Side-chain changes in a minibinder against a MoaD/ThiS family protein

The target is a MoaD/ThiS family protein from a Chloroflexota bacterium.

Target sequence: MVVEVRVEVHLARGLRVHVEAPDRVVVSGASAREAIDDLIRLHPALGKFVLDDARRLRRHVNIFINDEQLCDRDQLSDQVSDGDRIHILPAVSGGTSEDNQGLRSDHD

Starting binder sequence: PKLFRKKIKEFLKMIKNNDEDEAEIGLPLGDDFELGYVEHKKAGFKAWALYNKDERAVFITTNFDKFMKFLEKNSKILEKDIEEYEARQ

Co-folded model of the target and the binder:
């Protein structure tokens, strides 16, 4: 019997500056793979910022399941439980001439 | 290392002074490394990172003590990054 698992995916502000998406999305899945695939189904524009062409986690993106860093960046096989929280963090923006580069605007 | 510790103090002050629900704080050291902090208060999430010049986290953790231990272990490399940058200013 397959049990559907519901998890919250929290999107860091640095991701949401590229894509119109809420800071929190509820998704279904029993693994990080399934949860991320469901997230992208709901918000397709996120796909290219989270996964590469081989559907592996992009090298500059970091994922935490609760307090633990994702272990399997290639297959995203890490298991999730009902009520878990997934945090998706982009790379720190380095030197883009675009606005909103991170946290400096908070203190200007 | 003096420069390293000065940067750490500055970084921690930037974090302390932030009162927004979501924070993404960065402090460049020199050309090669940057300190990073992510917080989402409503989600109860905090993470500390060291990024390299390719914007990849060479170390990231939700445990502040582990973060500080990692930085101290590498403090000579980080100090050199700061020194070389400041020598060109």

All structures and outcomes here are computed, so each verdict comes from a prediction and none from a measurement.

1. Q: What does Glu22→Pro do in the binder's first strand? A: It is predicted to impair binding severely. Glu22 forms a salt bridge with target Arg16, although it also lies near the negatively charged target Asp23. With proline, the binder cannot be placed reliably on the target. Proline removes both the charge and a backbone NH, so the damage could involve the salt bridge, the strand or both.

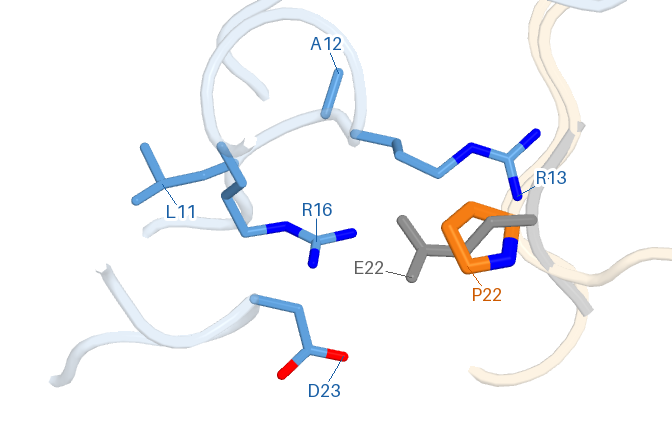
Glu22→Pro overlaid on the earlier pose near target Arg13, Arg16 and Asp23, with the old side chain gray, the new one orange and target residues blue. Dashes in these pictures mark polar contacts in a single prediction; the text counts only contacts that most of the models share.

2. Q: What about reversing the charge with Glu22→Arg? A: The prediction is strongly deleterious. Arginine trades the bridge to target Arg16 for one to target Asp23, and sits near the positive target Arg24. The binder shifts, losing the salt bridge from its Glu20 to target Arg13 and the backbone hydrogen bond from its Ala43 to target Arg85. The new pairing apparently cannot repay those losses.

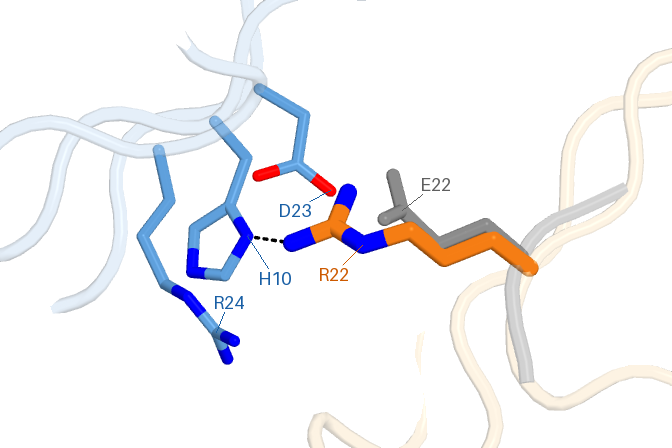
Glu22→Arg with target His10, Asp23 and Arg24, the old binder overlaid on the new pose.

3. Q: How does Ala23→Leu, next along the strand, fare? A: It is predicted to be neutral. Alanine only grazes target Arg13, and the larger leucine finds no lasting partner, so its extra hydrophobic surface seems to go unused. The working design keeps alanine.

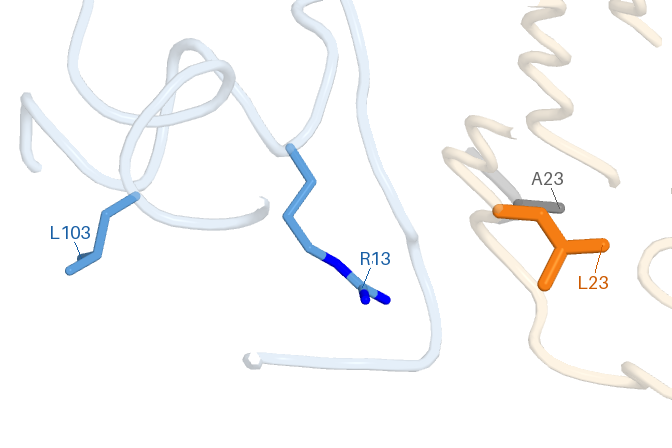
Ala23→Leu beside target Arg13 and Leu103.

4. Q: What happens with a shorter acid, Glu22→Asp? A: This change is predicted to impair binding. Aspartate keeps the salt bridge to target Arg16 and stays near target Asp23, but the binder shifts. Being one methylene shorter, it may hold the bridge only at the cost of a poorer overall fit, which suggests that reach matters alongside charge.

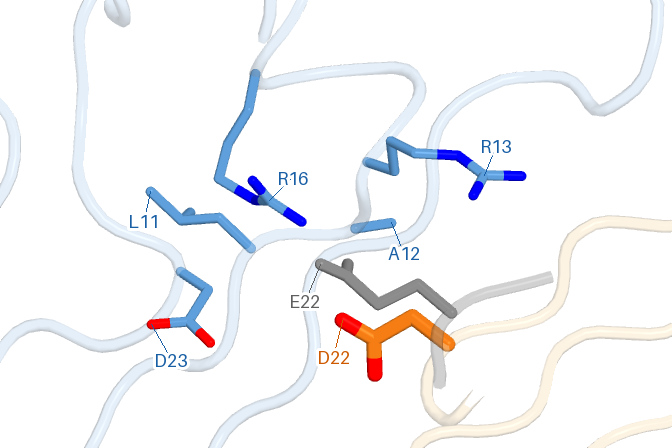
Glu22→Asp among target Arg13, Arg16 and Asp23.

5. Q: And trimming that side chain to a methyl group, Glu22→Ala? A: Predicted binding is greatly impaired. Alanine has no stable contact with the target, so the bridge to target Arg16 is gone. In the altered pose, binder His40 gains a hydrogen bond to target His87, while binder Ala43 loses its backbone bond to target Arg85. Any relief from repulsion by target Asp23 appears too small to compensate.

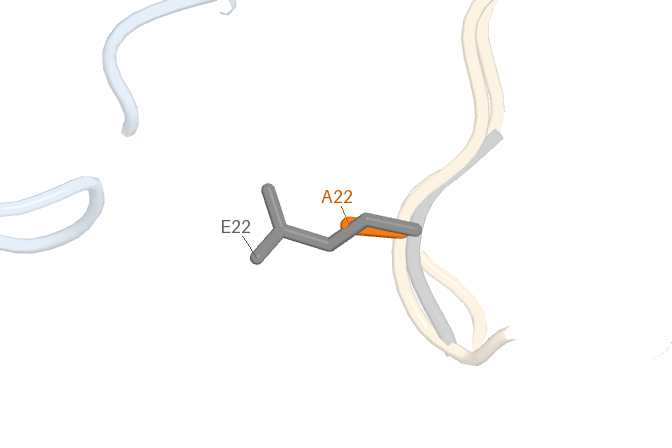
Glu22→Ala, the old binder overlaid on the new pose, with no target residue near enough to draw.

6. Q: How does an aromatic ring do there, with Glu22→Tyr? A: It is predicted to be highly deleterious. The binder moves, and tyrosine rests against target Arg13 instead of pairing with target Arg16. Aromatic rings often pack well against arginine, but here that looks like a poor substitute for the charge pair.

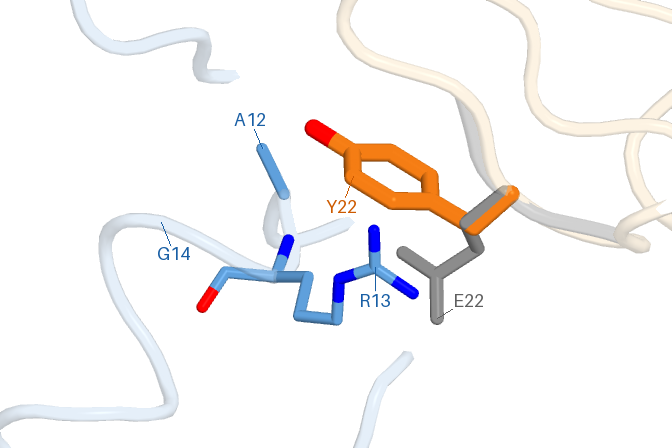
Glu22→Tyr with target Ala12, Arg13 and Gly14, the old binder overlaid on the new pose.

7. Q: What follows from Asp54→Met in a binder loop? A: The change is predicted to be deleterious. The backbone of Asp54 hydrogen-bonds to target His60, whereas methionine makes no persistent contact and the pose changes. Since the old bond uses the main chain, the effect may be indirect: aspartate often helps shape turns, and could be positioning this loop.

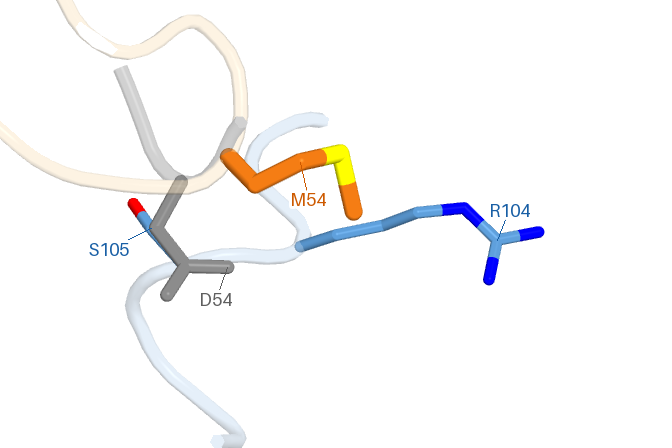
Asp54→Met with target Arg104 and Ser105.

8. Q: Further along that loop, what does Ala57→Gln do? A: It is predicted to impair binding sharply. Alanine brushes target Asn62, while glutamine settles on no partner. The binder repositions, with its Glu24 now against target Ala12 and its His40 hydrogen-bonded to target His10. There may be too little room for a long side chain, though the contacts alone do not explain so large a drop.

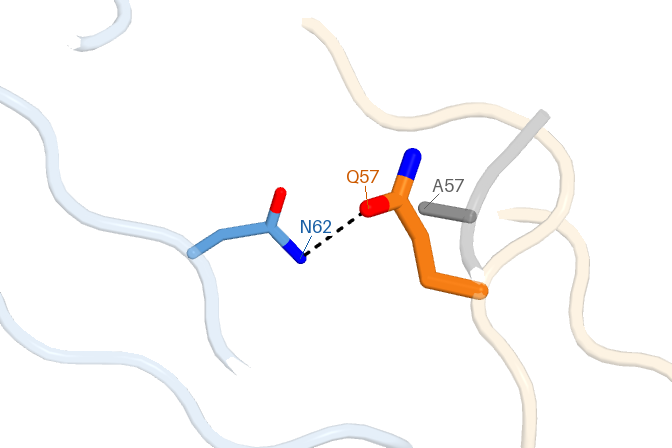
Ala57→Gln next to target Asn62.

9. Q: What is the effect of Tyr51→Val in the binder's third strand? A: Predicted binding is essentially unchanged. Both side chains pack against target Val92, and in the shifted pose binder Glu34 gains a hydrogen bond to target Ser93. A smaller hydrophobic group may suffice, or the new bond may offset a loss. Tyr51 stays in the working design.

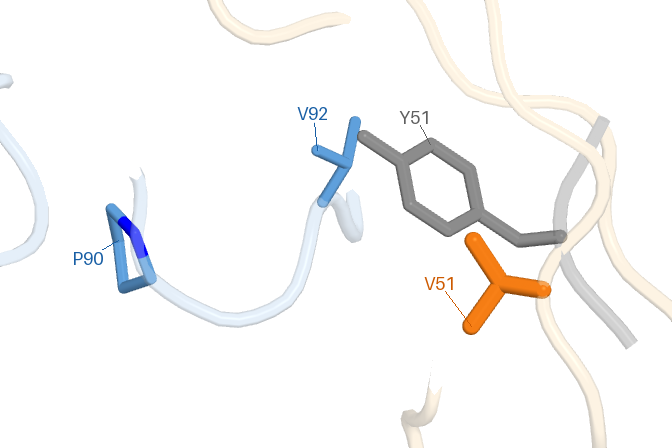
Tyr51→Val with target Pro90 and Val92.

10. Q: Back in the first strand, how does Glu24→Thr fare? A: It is predicted to impair binding. Glutamate lies against target Arg13 and hydrogen-bonds to the backbone of target Arg13 and Gly14. Threonine instead touches target Val92, and is probably too short to make those bonds. A new hydrogen bond from binder Glu34 to the backbone of target Gly94 does not make up the difference.

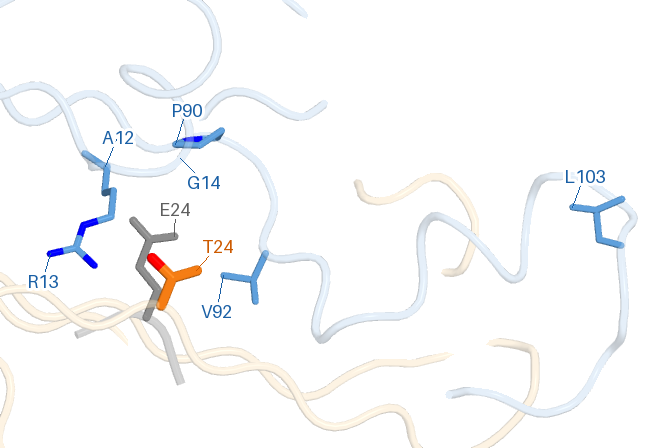
Glu24→Thr near target Arg13, Gly14 and Val92.

11. Q: What about a much larger residue, Glu24→Trp? A: A strongly deleterious effect is predicted. Tryptophan also exchanges the bonds to target Arg13 and Gly14 for contact with target Val92, and this time the binder is displaced. Those two target residues begin a helical stretch, where exposed backbone NH groups typically welcome a carboxylate. That would explain why neither replacement matches glutamate.

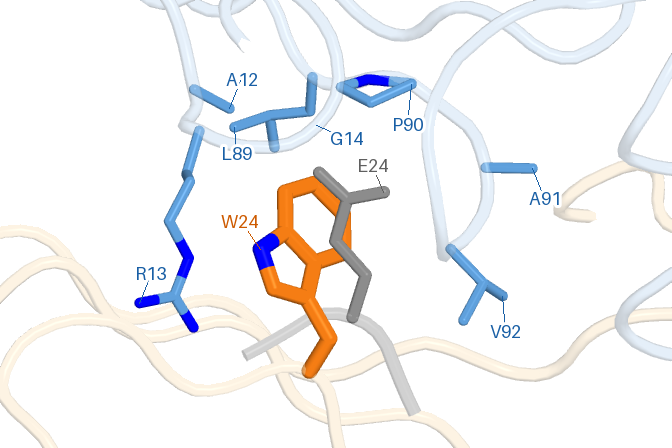
Glu24→Trp with target Arg13, Gly14, Leu89 and Val92.

12. Q: What does Phe45→Leu do in the third strand? A: It is predicted to impair binding severely. The phenylalanine ring nestles against target Phe64, His87 and Leu89, a largely hydrophobic patch on the target's strands. The leucine variant yields no trustworthy pose, so its contacts are unknown. Hydrophobic character alone seems insufficient here.

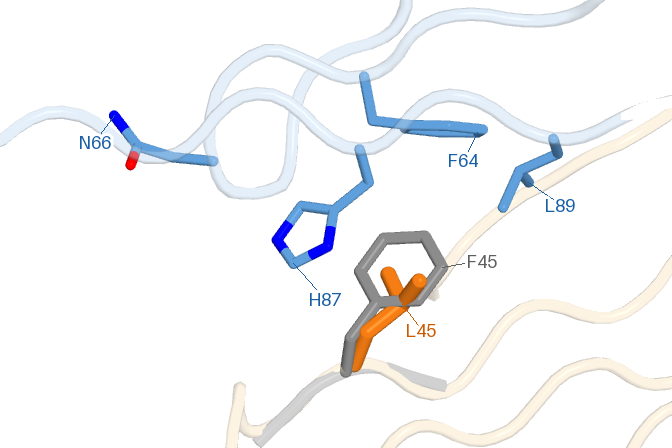
Phe45→Leu overlaid on the earlier pose, with target Phe64, Asn66, His87 and Leu89.

13. Q: And the beta-branched alternative, Phe45→Val? A: This is also predicted to be highly deleterious, and again the binder has no reliable placement. Valine generally suits strands, so the likelier problem is the loss of the broad, flat ring that covers target Phe64, His87 and Leu89. The working design is still the starting sequence.

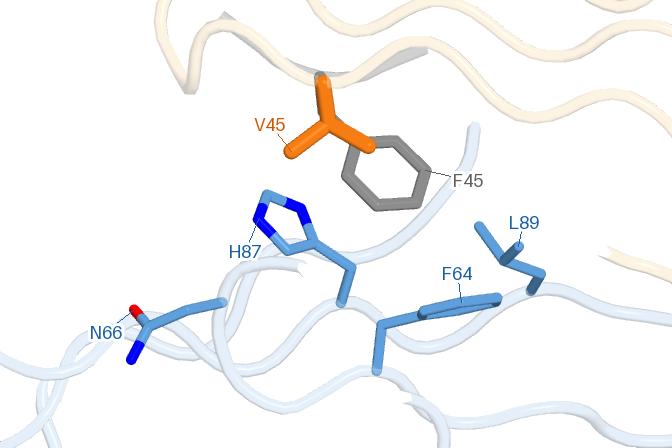
Phe45→Val overlaid on the earlier pose, with target Phe64, Asn66, His87 and Leu89.

14. Q: What comes of reversing a loop charge with Arg56→Glu? A: The change is predicted to improve binding. Arg56 lies against target Arg59, putting two positive charges together. Glutamate preserves the packing and removes the repulsion, a plausible source of the gain. The pose also adjusts, and binder Glu34 picks up a hydrogen bond to the backbone of target Gly94. Glu56 enters the working design.

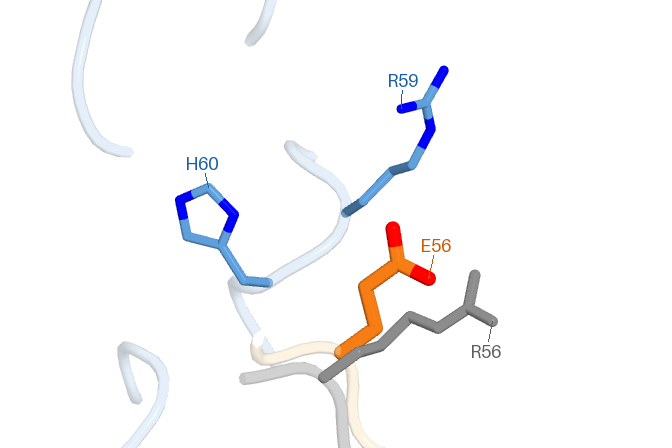
Arg56→Glu beside target Arg59 and His60.

15. Q: How does Val58→Pro in the fourth strand compare with this new working design? A: Binding is predicted to be much impaired. Valine has no consistent target contact, while proline packs against target Asn62. Binder Glu34 gains a hydrogen bond to target Ser93 and binder Glu56 a main-chain bond with target His60, but binder Glu24 loses contact with target Val92. These contacts do not account for the drop; proline may distort the strand.

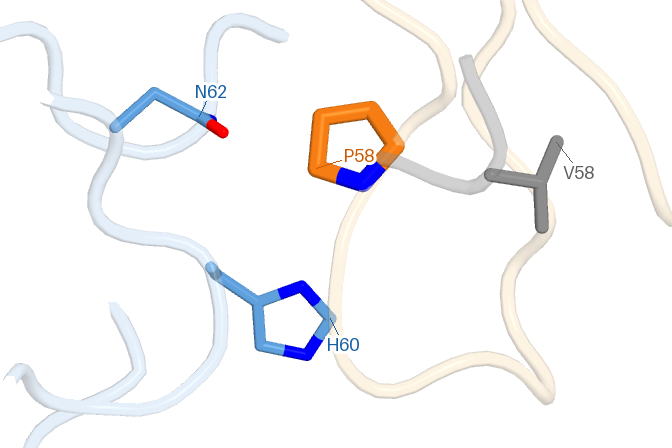
Val58→Pro with target His60 and Asn62.

16. Q: What does Glu22→Tyr do now that binder Glu56 is in place? A: It is again predicted to be strongly deleterious. In the working design, Glu22 bridges to target Arg16 and bonds through its backbone to target Arg13. Tyrosine packs against target Ala12 and Arg13 and hydrogen-bonds to the latter's backbone, but loses the salt bridge. Every replacement here without a negative charge has carried a large predicted cost.

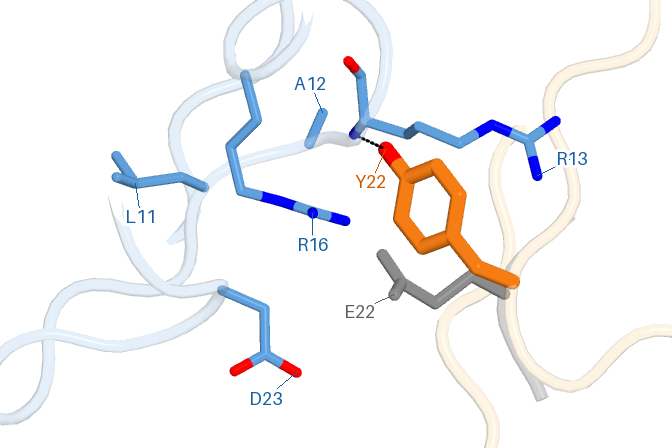
Glu22→Tyr among target Ala12, Arg13, Arg16 and Asp23.

17. Q: What happens with Glu55→Leu, in the loop beside binder Glu56? A: It is predicted to be beneficial. Glu55 only skims target His60, Ala91 and Ser93, whereas leucine packs against that serine. Binder Glu34 gains a hydrogen bond to target Ser93, and binder Asp54 regains its backbone bond to target His60. A nonpolar side chain may sit here more comfortably than an unpaired charge, letting nearby residues settle. Leu55 is carried forward.

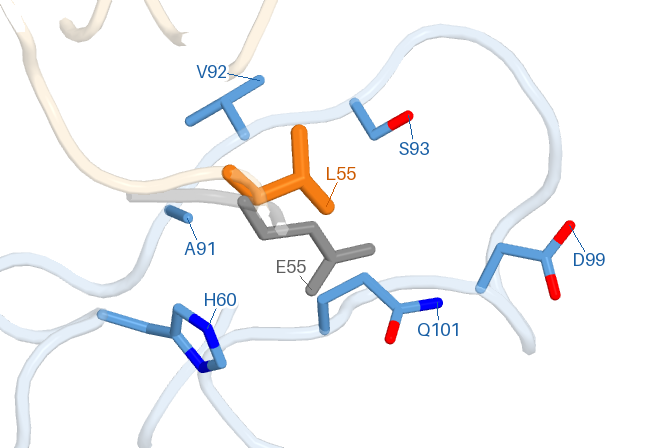
Glu55→Leu near target His60, Ala91, Val92 and Ser93.

18. Q: What is the result of Pro28→Lys in the first strand? A: The predicted effect is neutral. Proline makes only glancing contact with target Gly94, and lysine engages nothing steadily. The backbone bond from binder Asp54 to target His60 disappears without evident cost, suggesting that this bond alone explains neither step 7 nor step 17. The working design keeps proline.

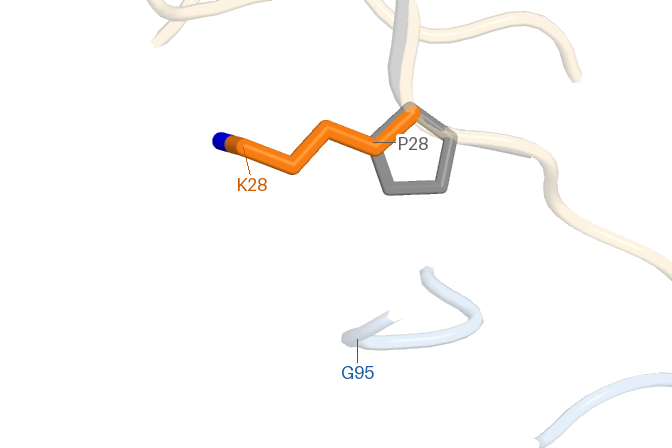
Pro28→Lys with target Gly95, the old binder overlaid on the new pose.

19. Q: How does Glu34→Asp in the second strand fare? A: It leaves predicted binding about the same. Glutamate packs against target Ser93 and hydrogen-bonds both to it and to the backbone of target Gly94. Aspartate keeps only the glycine bond, while binder Pro28 now packs against target Gly94. The position seems to accept either acid, and Glu34 is retained.

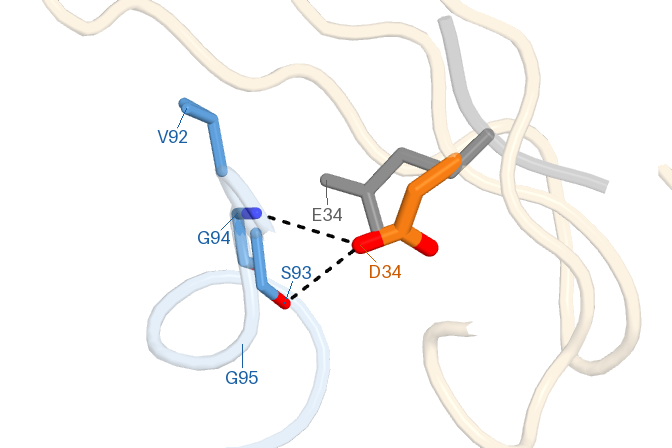
Glu34→Asp alongside target Val92, Ser93, Gly94 and Gly95.

The best design overall is the one from step 17, carrying Glu55→Leu/Arg56→Glu. It is predicted to bind far better than the starting design, and its interface is modelled with confidence. In this complex, binder Glu56 forms a salt bridge with target Arg59 as well as packing against it.

Final binder sequence: PKLFRKKIKEFLKMIKNNDEDEAEIGLPLGDDFELGYVEHKKAGFKAWALYNKDLEAVFITTNFDKFMKFLEKNSKILEKDIEEYEARQ

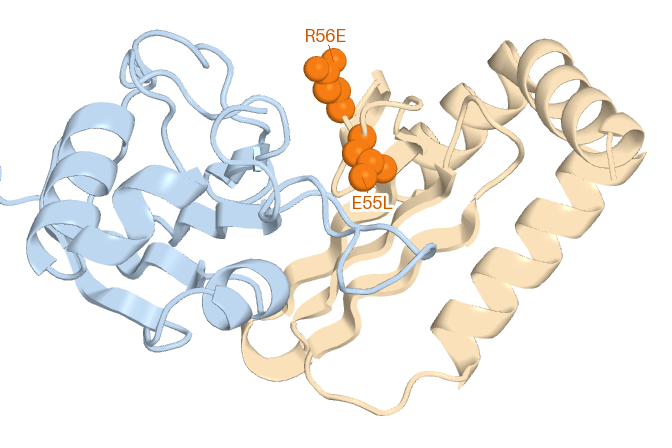
The final complex, with the target pale blue, the binder pale orange and the side chains from Glu55→Leu/Arg56→Glu as orange spheres.

So what does this target want from a binder? The predictions favor acidic side chains facing its arginines: binder Glu20 with target Arg13, Glu22 with target Arg16, and Glu56 with target Arg59. At binder position 22, both the charge and the length of glutamate appear to matter. Glutamate is also preferred at position 24, where it reaches the backbone of target Arg13 and Gly14.

They also favor an aromatic ring at binder position 45, over target Phe64, His87 and Leu89. Binder Ile60 and Thr62 pack against target Phe64 too, although they, like Glu20, are never varied. Along the target loop from Ala91 to Gly94, leucine is preferred to glutamate at binder position 55, while position 51 accepts tyrosine or valine and position 34 either acid.

The predictions disfavor a positive charge facing target Arg59, smaller aliphatic residues in place of binder Phe45, proline at binder strand positions 22 and 58, and methionine at 54 or glutamine at 57 in the binder's loop. They also caution against judging a change by its new contacts alone: several variants gain a hydrogen bond, a packing partner or even a salt bridge and are still predicted to bind much less well.